Student: What is the target, and where does the binder sit?

Tutor: It is a TraR/DksA family transcriptional regulator from Intrasporangiaceae. The site is mostly helical and rich in acidic residues, and a 66-residue minibinder lays two helices against it. All structures and binding changes here are computed, with none confirmed by measurement.

Student: The target sequence is: MAKGTTKPTAAGVRAETLPVLPGEEPWTDAEVEEVRQQLLTSIESLTAEIATAEADLADLMRDFGQGAGDDEADSGAKQYERDHEIALTNSARTMLAEAREALERLDNGTFGVCDSCGGPIGKARLQFAPRVVLCVACKTKQERR

The starting binder, our first working design, is: QPPPPFSPEQRRQLLASLETLFKLMTIFMRAAPKPGKGGRKRARRLRRLIRRYRRLIRYRFERRLA

Here is the predicted structure of the unmutated complex.
Amino acid sequence: MAKGTTKPTAAGVRAETLPVLPGEEPWTDAEVEEVRQQLLTSIESLTAEIATAEADLADLMRDFGQGAGDDEADSGAKQYERDHEIALTNSARTMLAEAREALERLDNGTFGVCDSCGGPIGKARLQFAPRVVLCVACKTKQERR
Amino acid sequence: QPPPPFSPEQRRQLLASLETLFKLMTIFMRAAPKPGKGGRKRARRLRRLIRRYRRLIRYRFERRLA
Repeated sequence: MAKGTTKPTAAGVRAETLPVLPGEEPWTDAEVEEVRQQLLTSIESLTAEIATAEADLADLMRDFGQGAGDDEADSGAKQYERDHEIALTNSARTMLAEAREALERLDNGTFGVCDSCGGPIGKARLQFAPRVVLCVACKTKQERR
Repeated sequence: QPPPPFSPEQRRQLLASLETLFKLMTIFMRAAPKPGKGGRKRARRLRRLIRRYRRLIRYRFERRLA
């Protein structure tokens, strides 16, 4: 009954083939599935956030058209609100793209490979932040610029 | 081992982010008591924006550590 049932990923990539740092245990299927679920939850949440933010921005832009007689302080506050709504929505779009790309890496077997040096990113680092694409060393080098 | 201290640039970004959050909260407090459908709608919009901004600060902190 319990014989030989192993559930590969949807693309057939086995968890134990994903890179780990020296001294780290191989990835298990359960650990990969936890990361996958974290990414799927993030994608759902970010998609909804962006849709709401786009509606809010549209509402705000209509308020500008209706409030041509607003006093200067209220007009400045509405401009500040708009500018930050736009910036946050762009950040959410970036995070959504990163989450989708991380899922692609899980499915094609490149998850955990540093984009800069080609070495392992680290299992612990990816369990904390599954969207990262650089190992600690390459990230540190980038930040020194 | 303790994490490295914030760089001067990371400190400036964090302080600017907290200042922005405080200013959005101040705008919310001035807008929230306004009567009518438009006032409630704006108050809800500002509340969502503040919540999203708090998440962005946390995300930026996580990217520094990660």

On the binder's second helix, R55 forms a salt bridge with target E49. Does R to M at position 55 strengthen or weaken the complex?

Tutor: It is predicted to weaken it. Methionine finds no lasting contact. Binder R51 takes up E49, but apparently does not compensate.

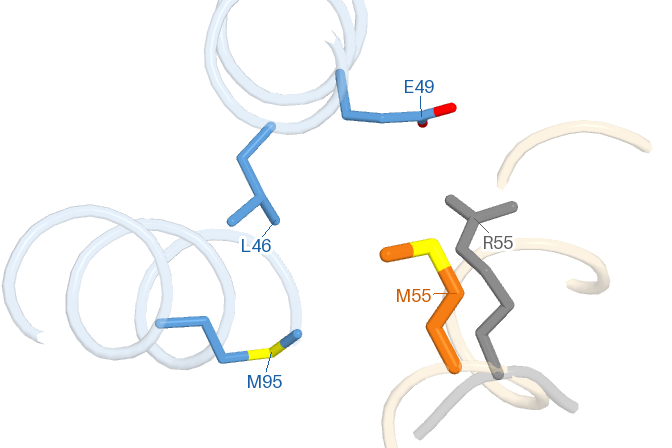
R to M at position 55, with the old side chain gray, the new one orange, and target L46, E49 and M95 blue. In every panel, a dashed line is a polar contact in that particular model; the text counts only contacts that most of the models share.

Student: Binder R48 rests on target T52 and pairs with D56. Does R to M at position 48 weaken binding?

Tutor: Yes, in the prediction it does. Methionine keeps neither contact, suggesting that a long chain without the charge is not enough.

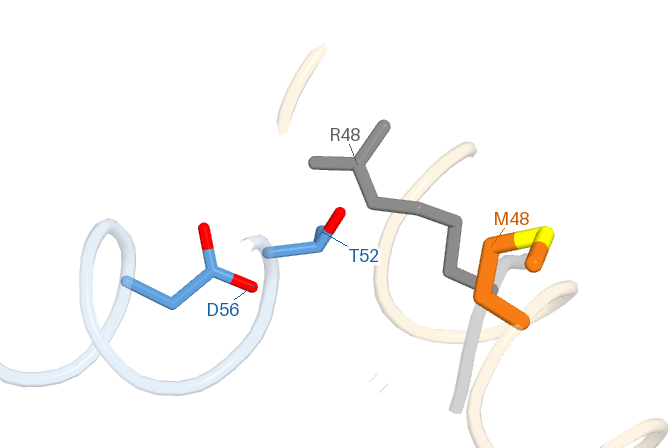
R to M at position 48, with target T52 and D56.

Student: On the first helix, binder K23 lies against target Y80. Does K to R at position 23 leave binding unchanged?

Tutor: Yes, predicted binding is about the same. Arginine also lies on Y80, so either long side chain seems to serve. K23 stays.

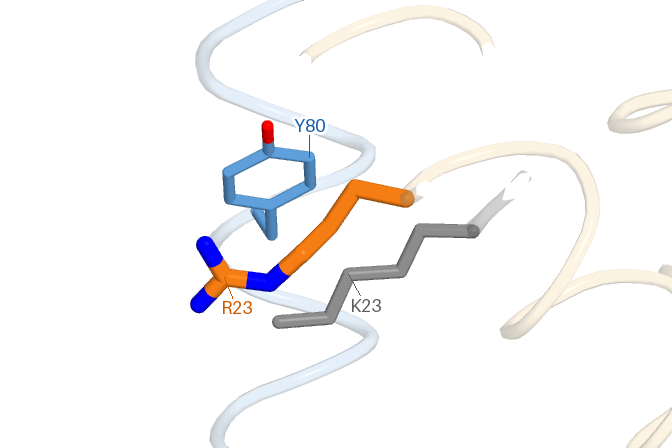
K to R at position 23, with target Y80.

Student: Binder R42, on the second helix, bridges to target D74 and E81 and touches K78. Does R to E at position 42 give better affinity than the working design has?

Tutor: No, far poorer predicted affinity. Both salt bridges go, and the glutamate sits near target E81, where like charges probably repel.

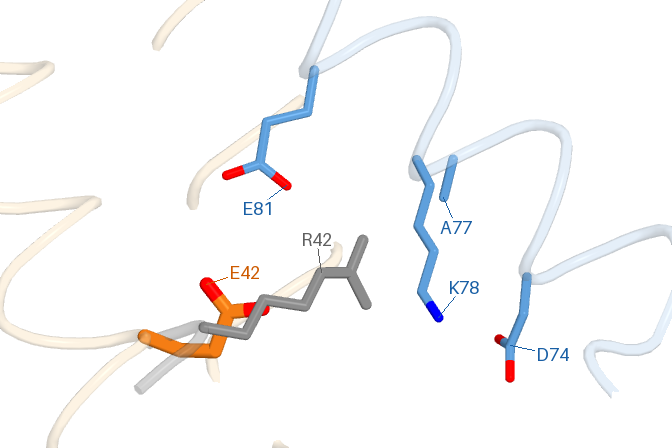
R to E at position 42, with target D74, A77, K78 and E81.

Student: In the binder's tail, L65 only grazes target R125. Will the target be bound less tightly after L to F at position 65?

Tutor: No, about equally tightly in the model. Phenylalanine also just brushes R125, likely too little contact to matter. L65 stays.

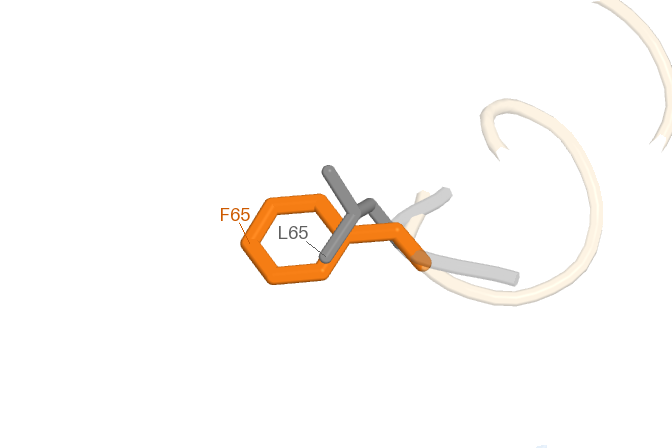
L to F at position 65, with no target residue close enough to draw.

Student: Binder L24 presses on target Y80. Can you tell me whether L to T at position 24 improves or worsens binding?

Tutor: It worsens predicted binding. Threonine only skims target H84, and binder K23 also leaves Y80. A short, polar side chain probably covers that ring poorly.

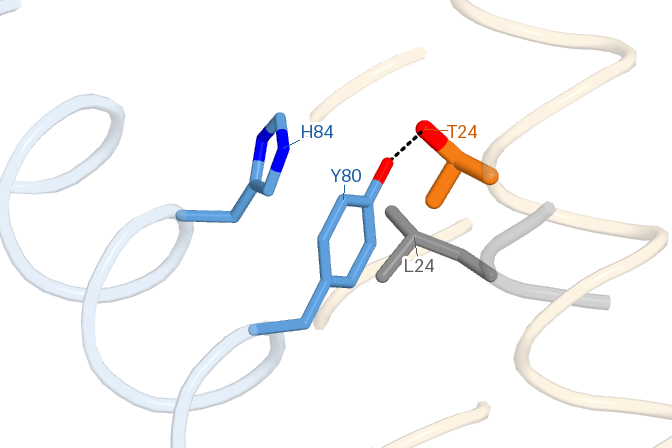
L to T at position 24, with target Y80 and H84.

Student: Binder L46 sits against target E81. Does L to M at position 46 strengthen or weaken the complex?

Tutor: It weakens the modelled complex. Methionine still meets E81, while binder R42 loses target K78. The contacts hardly explain this; leucine's branched shape may fit better.

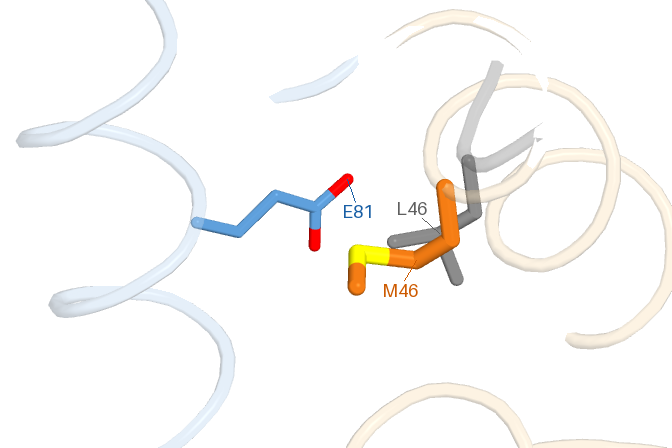
L to M at position 46, with target E81.

Student: Binder P33, at the end of the first helix, has no stable target contact. Does P to A at position 33 weaken binding?

Tutor: No, it is predicted to strengthen it, and this variant becomes the working design. Alanine makes no stable contact either. Elsewhere, binder L49 gains target H84, and binder R42 loses its bridge to target D74. That offers no clear explanation, though removing proline may let the helix end settle differently.

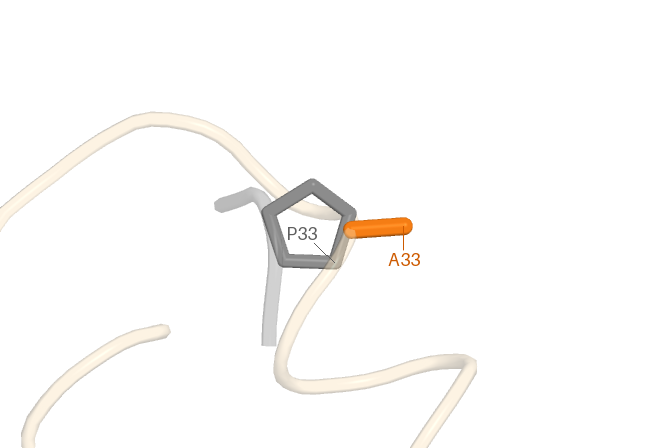
P to A at position 33, with no target residue close enough to draw.

Student: With A33 in place, binder T20 touches target H84. Does T to I at position 20 leave binding unchanged?

Tutor: Yes, essentially unchanged as computed. Isoleucine keeps that contact, so the hydroxyl seems dispensable. Binder K41 and R45 gain bridges to target D59 without evident benefit, and T20 stays.

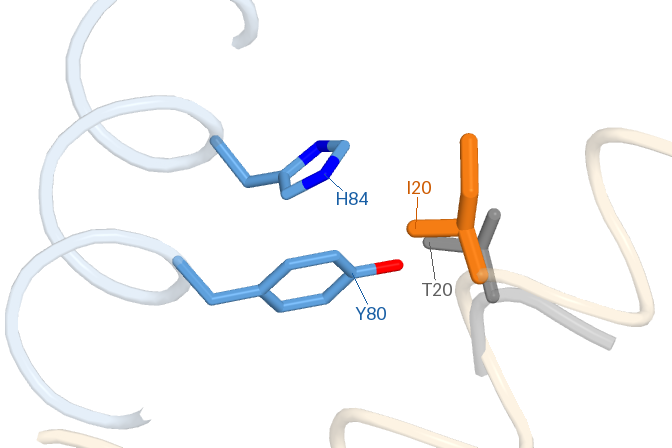
T to I at position 20, with target Y80 and H84.

Student: Binder R45 lies across target D56 and L60 and pairs with D63 and E81. Does R to E at position 45 give better affinity?

Tutor: No, the expected affinity is much poorer. Glutamate holds none of those contacts, and binder R52 loses its bridge to target E85. This acidic patch probably repels another negative charge.

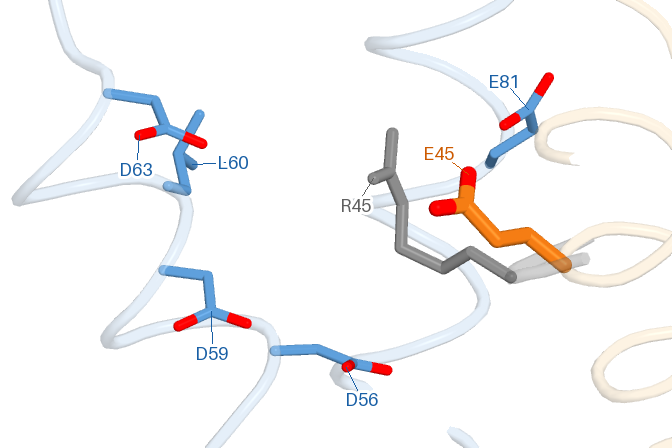
R to E at position 45, with target D56, D59, L60, D63 and E81.

Student: Binder R52 bridges to target E49 and E85, and hydrogen bonds to T89 and the backbone of L88. Will the target be bound less tightly after R to P at position 52?

Tutor: Yes, far less tightly by prediction. No reliable bound arrangement emerges, so the new contacts are unknown. Proline removes the charged side chain and probably disrupts the helix too; this mutation cannot separate those effects.

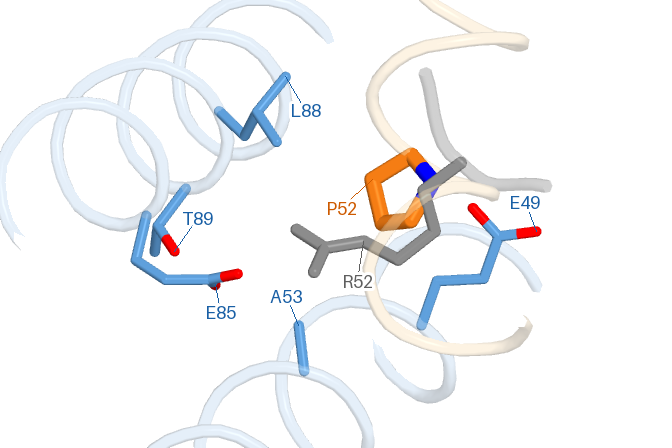
R to P at position 52, with target E49, E85, L88 and T89.

Student: Late in the second helix, binder Y59 now leans on target R131. Does Y to K at position 59 improve or worsen binding?

Tutor: Neither; it looks neutral in the model. Lysine has no steady partner, so the ring's contact may contribute little. Y59 stays.

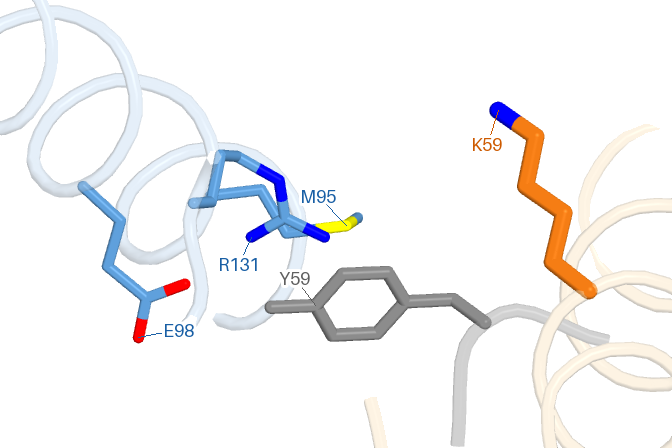
Y to K at position 59, with target M95, E98 and R131.

Student: The binder's last residue, A66, currently has no lasting contact. Does A to D at position 66 strengthen or weaken the complex?

Tutor: It is predicted to do neither and is not kept. Aspartate also finds no partner, which likely explains the indifference.

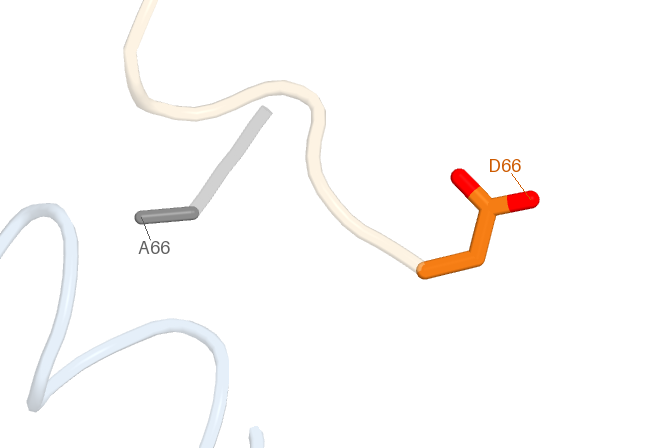
A to D at position 66, with the old binder laid onto the new pose and no target residue near enough to draw.

Student: Binder L49 nestles against target H84, E85 and L88. Does L to A at position 49 weaken binding?

Tutor: Yes, predicted binding falls sharply. Alanine scarcely reaches E85 and L88, and binder R52 shifts from its bonds with target E49 and T89 toward D56. Leucine probably fills a central space and helps position that arginine.

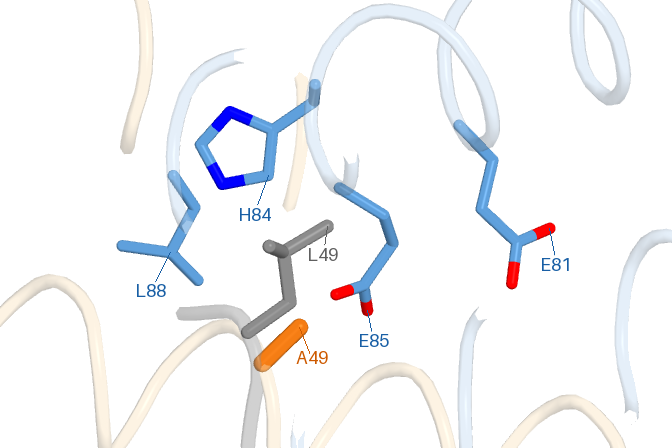
L to A at position 49, with target E81, H84, E85 and L88.

Student: Back at the binder's unengaged A66, does A to K at position 66 leave binding unchanged?

Tutor: Yes, computed binding is much the same, so A66 stays. Lysine merely grazes target A124. Neither charge seems to matter here.

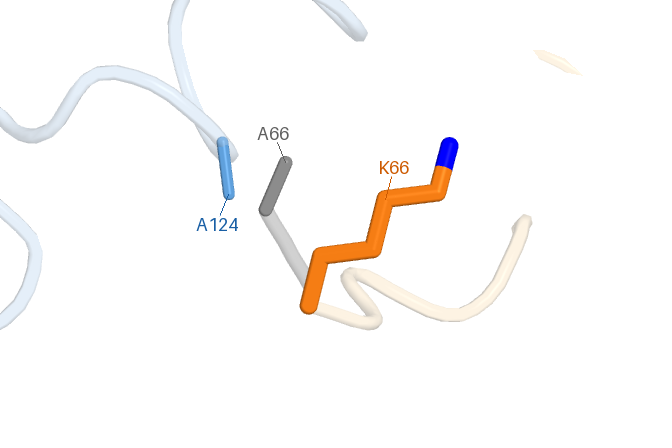
A to K at position 66, with target A124 and the old binder laid onto the new pose.

Student: Binder Y53 rests on target L88. Does Y to E at position 53 give better affinity than the working design has?

Tutor: No, poorer predicted affinity. Glutamate hydrogen bonds to target H84 instead, which apparently cannot replace a ring covering the nonpolar leucine.

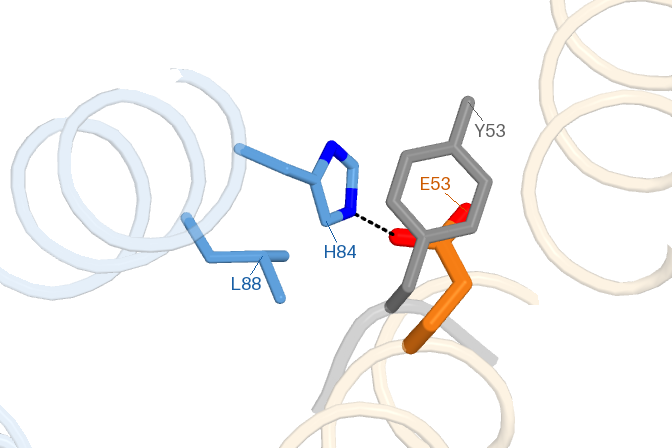
Y to E at position 53, with target H84 and L88.

Student: Binder R42 now touches target K78 and pairs with E81. Does R to W at position 42 improve or worsen binding?

Tutor: It improves predicted binding, and the mutation is kept. Tryptophan spreads over target D74, A77 and K78 and hydrogen bonds to E81. Binder R30 gains target D71 and A73, and binder K41 bridges to target D59. The broad ring probably adds packing while still donating a hydrogen bond to E81, as arginine can and glutamate cannot.

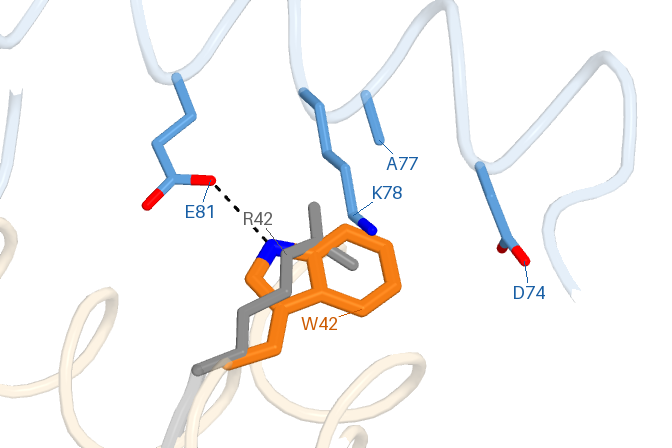
R to W at position 42, with target D74, A77, K78 and E81.

Student: Which design is best overall?

Tutor: The one combining P to A at position 33 with R to W at position 42. It is predicted to bind far better than the start, with a confidently modelled interface. Its sequence is: QPPPPFSPEQRRQLLASLETLFKLMTIFMRAAAKPGKGGRKWARRLRRLIRRYRRLIRYRFERRLA

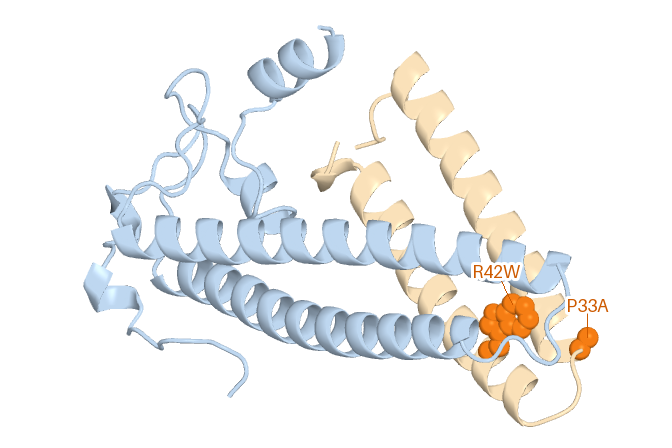
The final complex, with the target pale blue, the binder pale orange, and binder A33 and W42 as orange spheres.

Student: So what does this target want from a binder?

Tutor: The predictions favor a second helix with arginines at 45, 48, 52 and 55 facing the target's acidic E49, D56, D63, E81 and E85. Beside them, they favor bulky packing residues: leucine at 46 and 49, tyrosine at 53, and tryptophan at 42, which both packs and donates a hydrogen bond. On the first helix, they favor leucine at 24 against target Y80, and alanine over proline at 33.

They disfavor glutamate at binder positions 42, 45 and 53, methionine at 46, 48 and 55, smaller side chains at 24 and 49, and proline at 52. Positions 20, 23, 59, 65 and 66 appear tolerant of the mutations tried.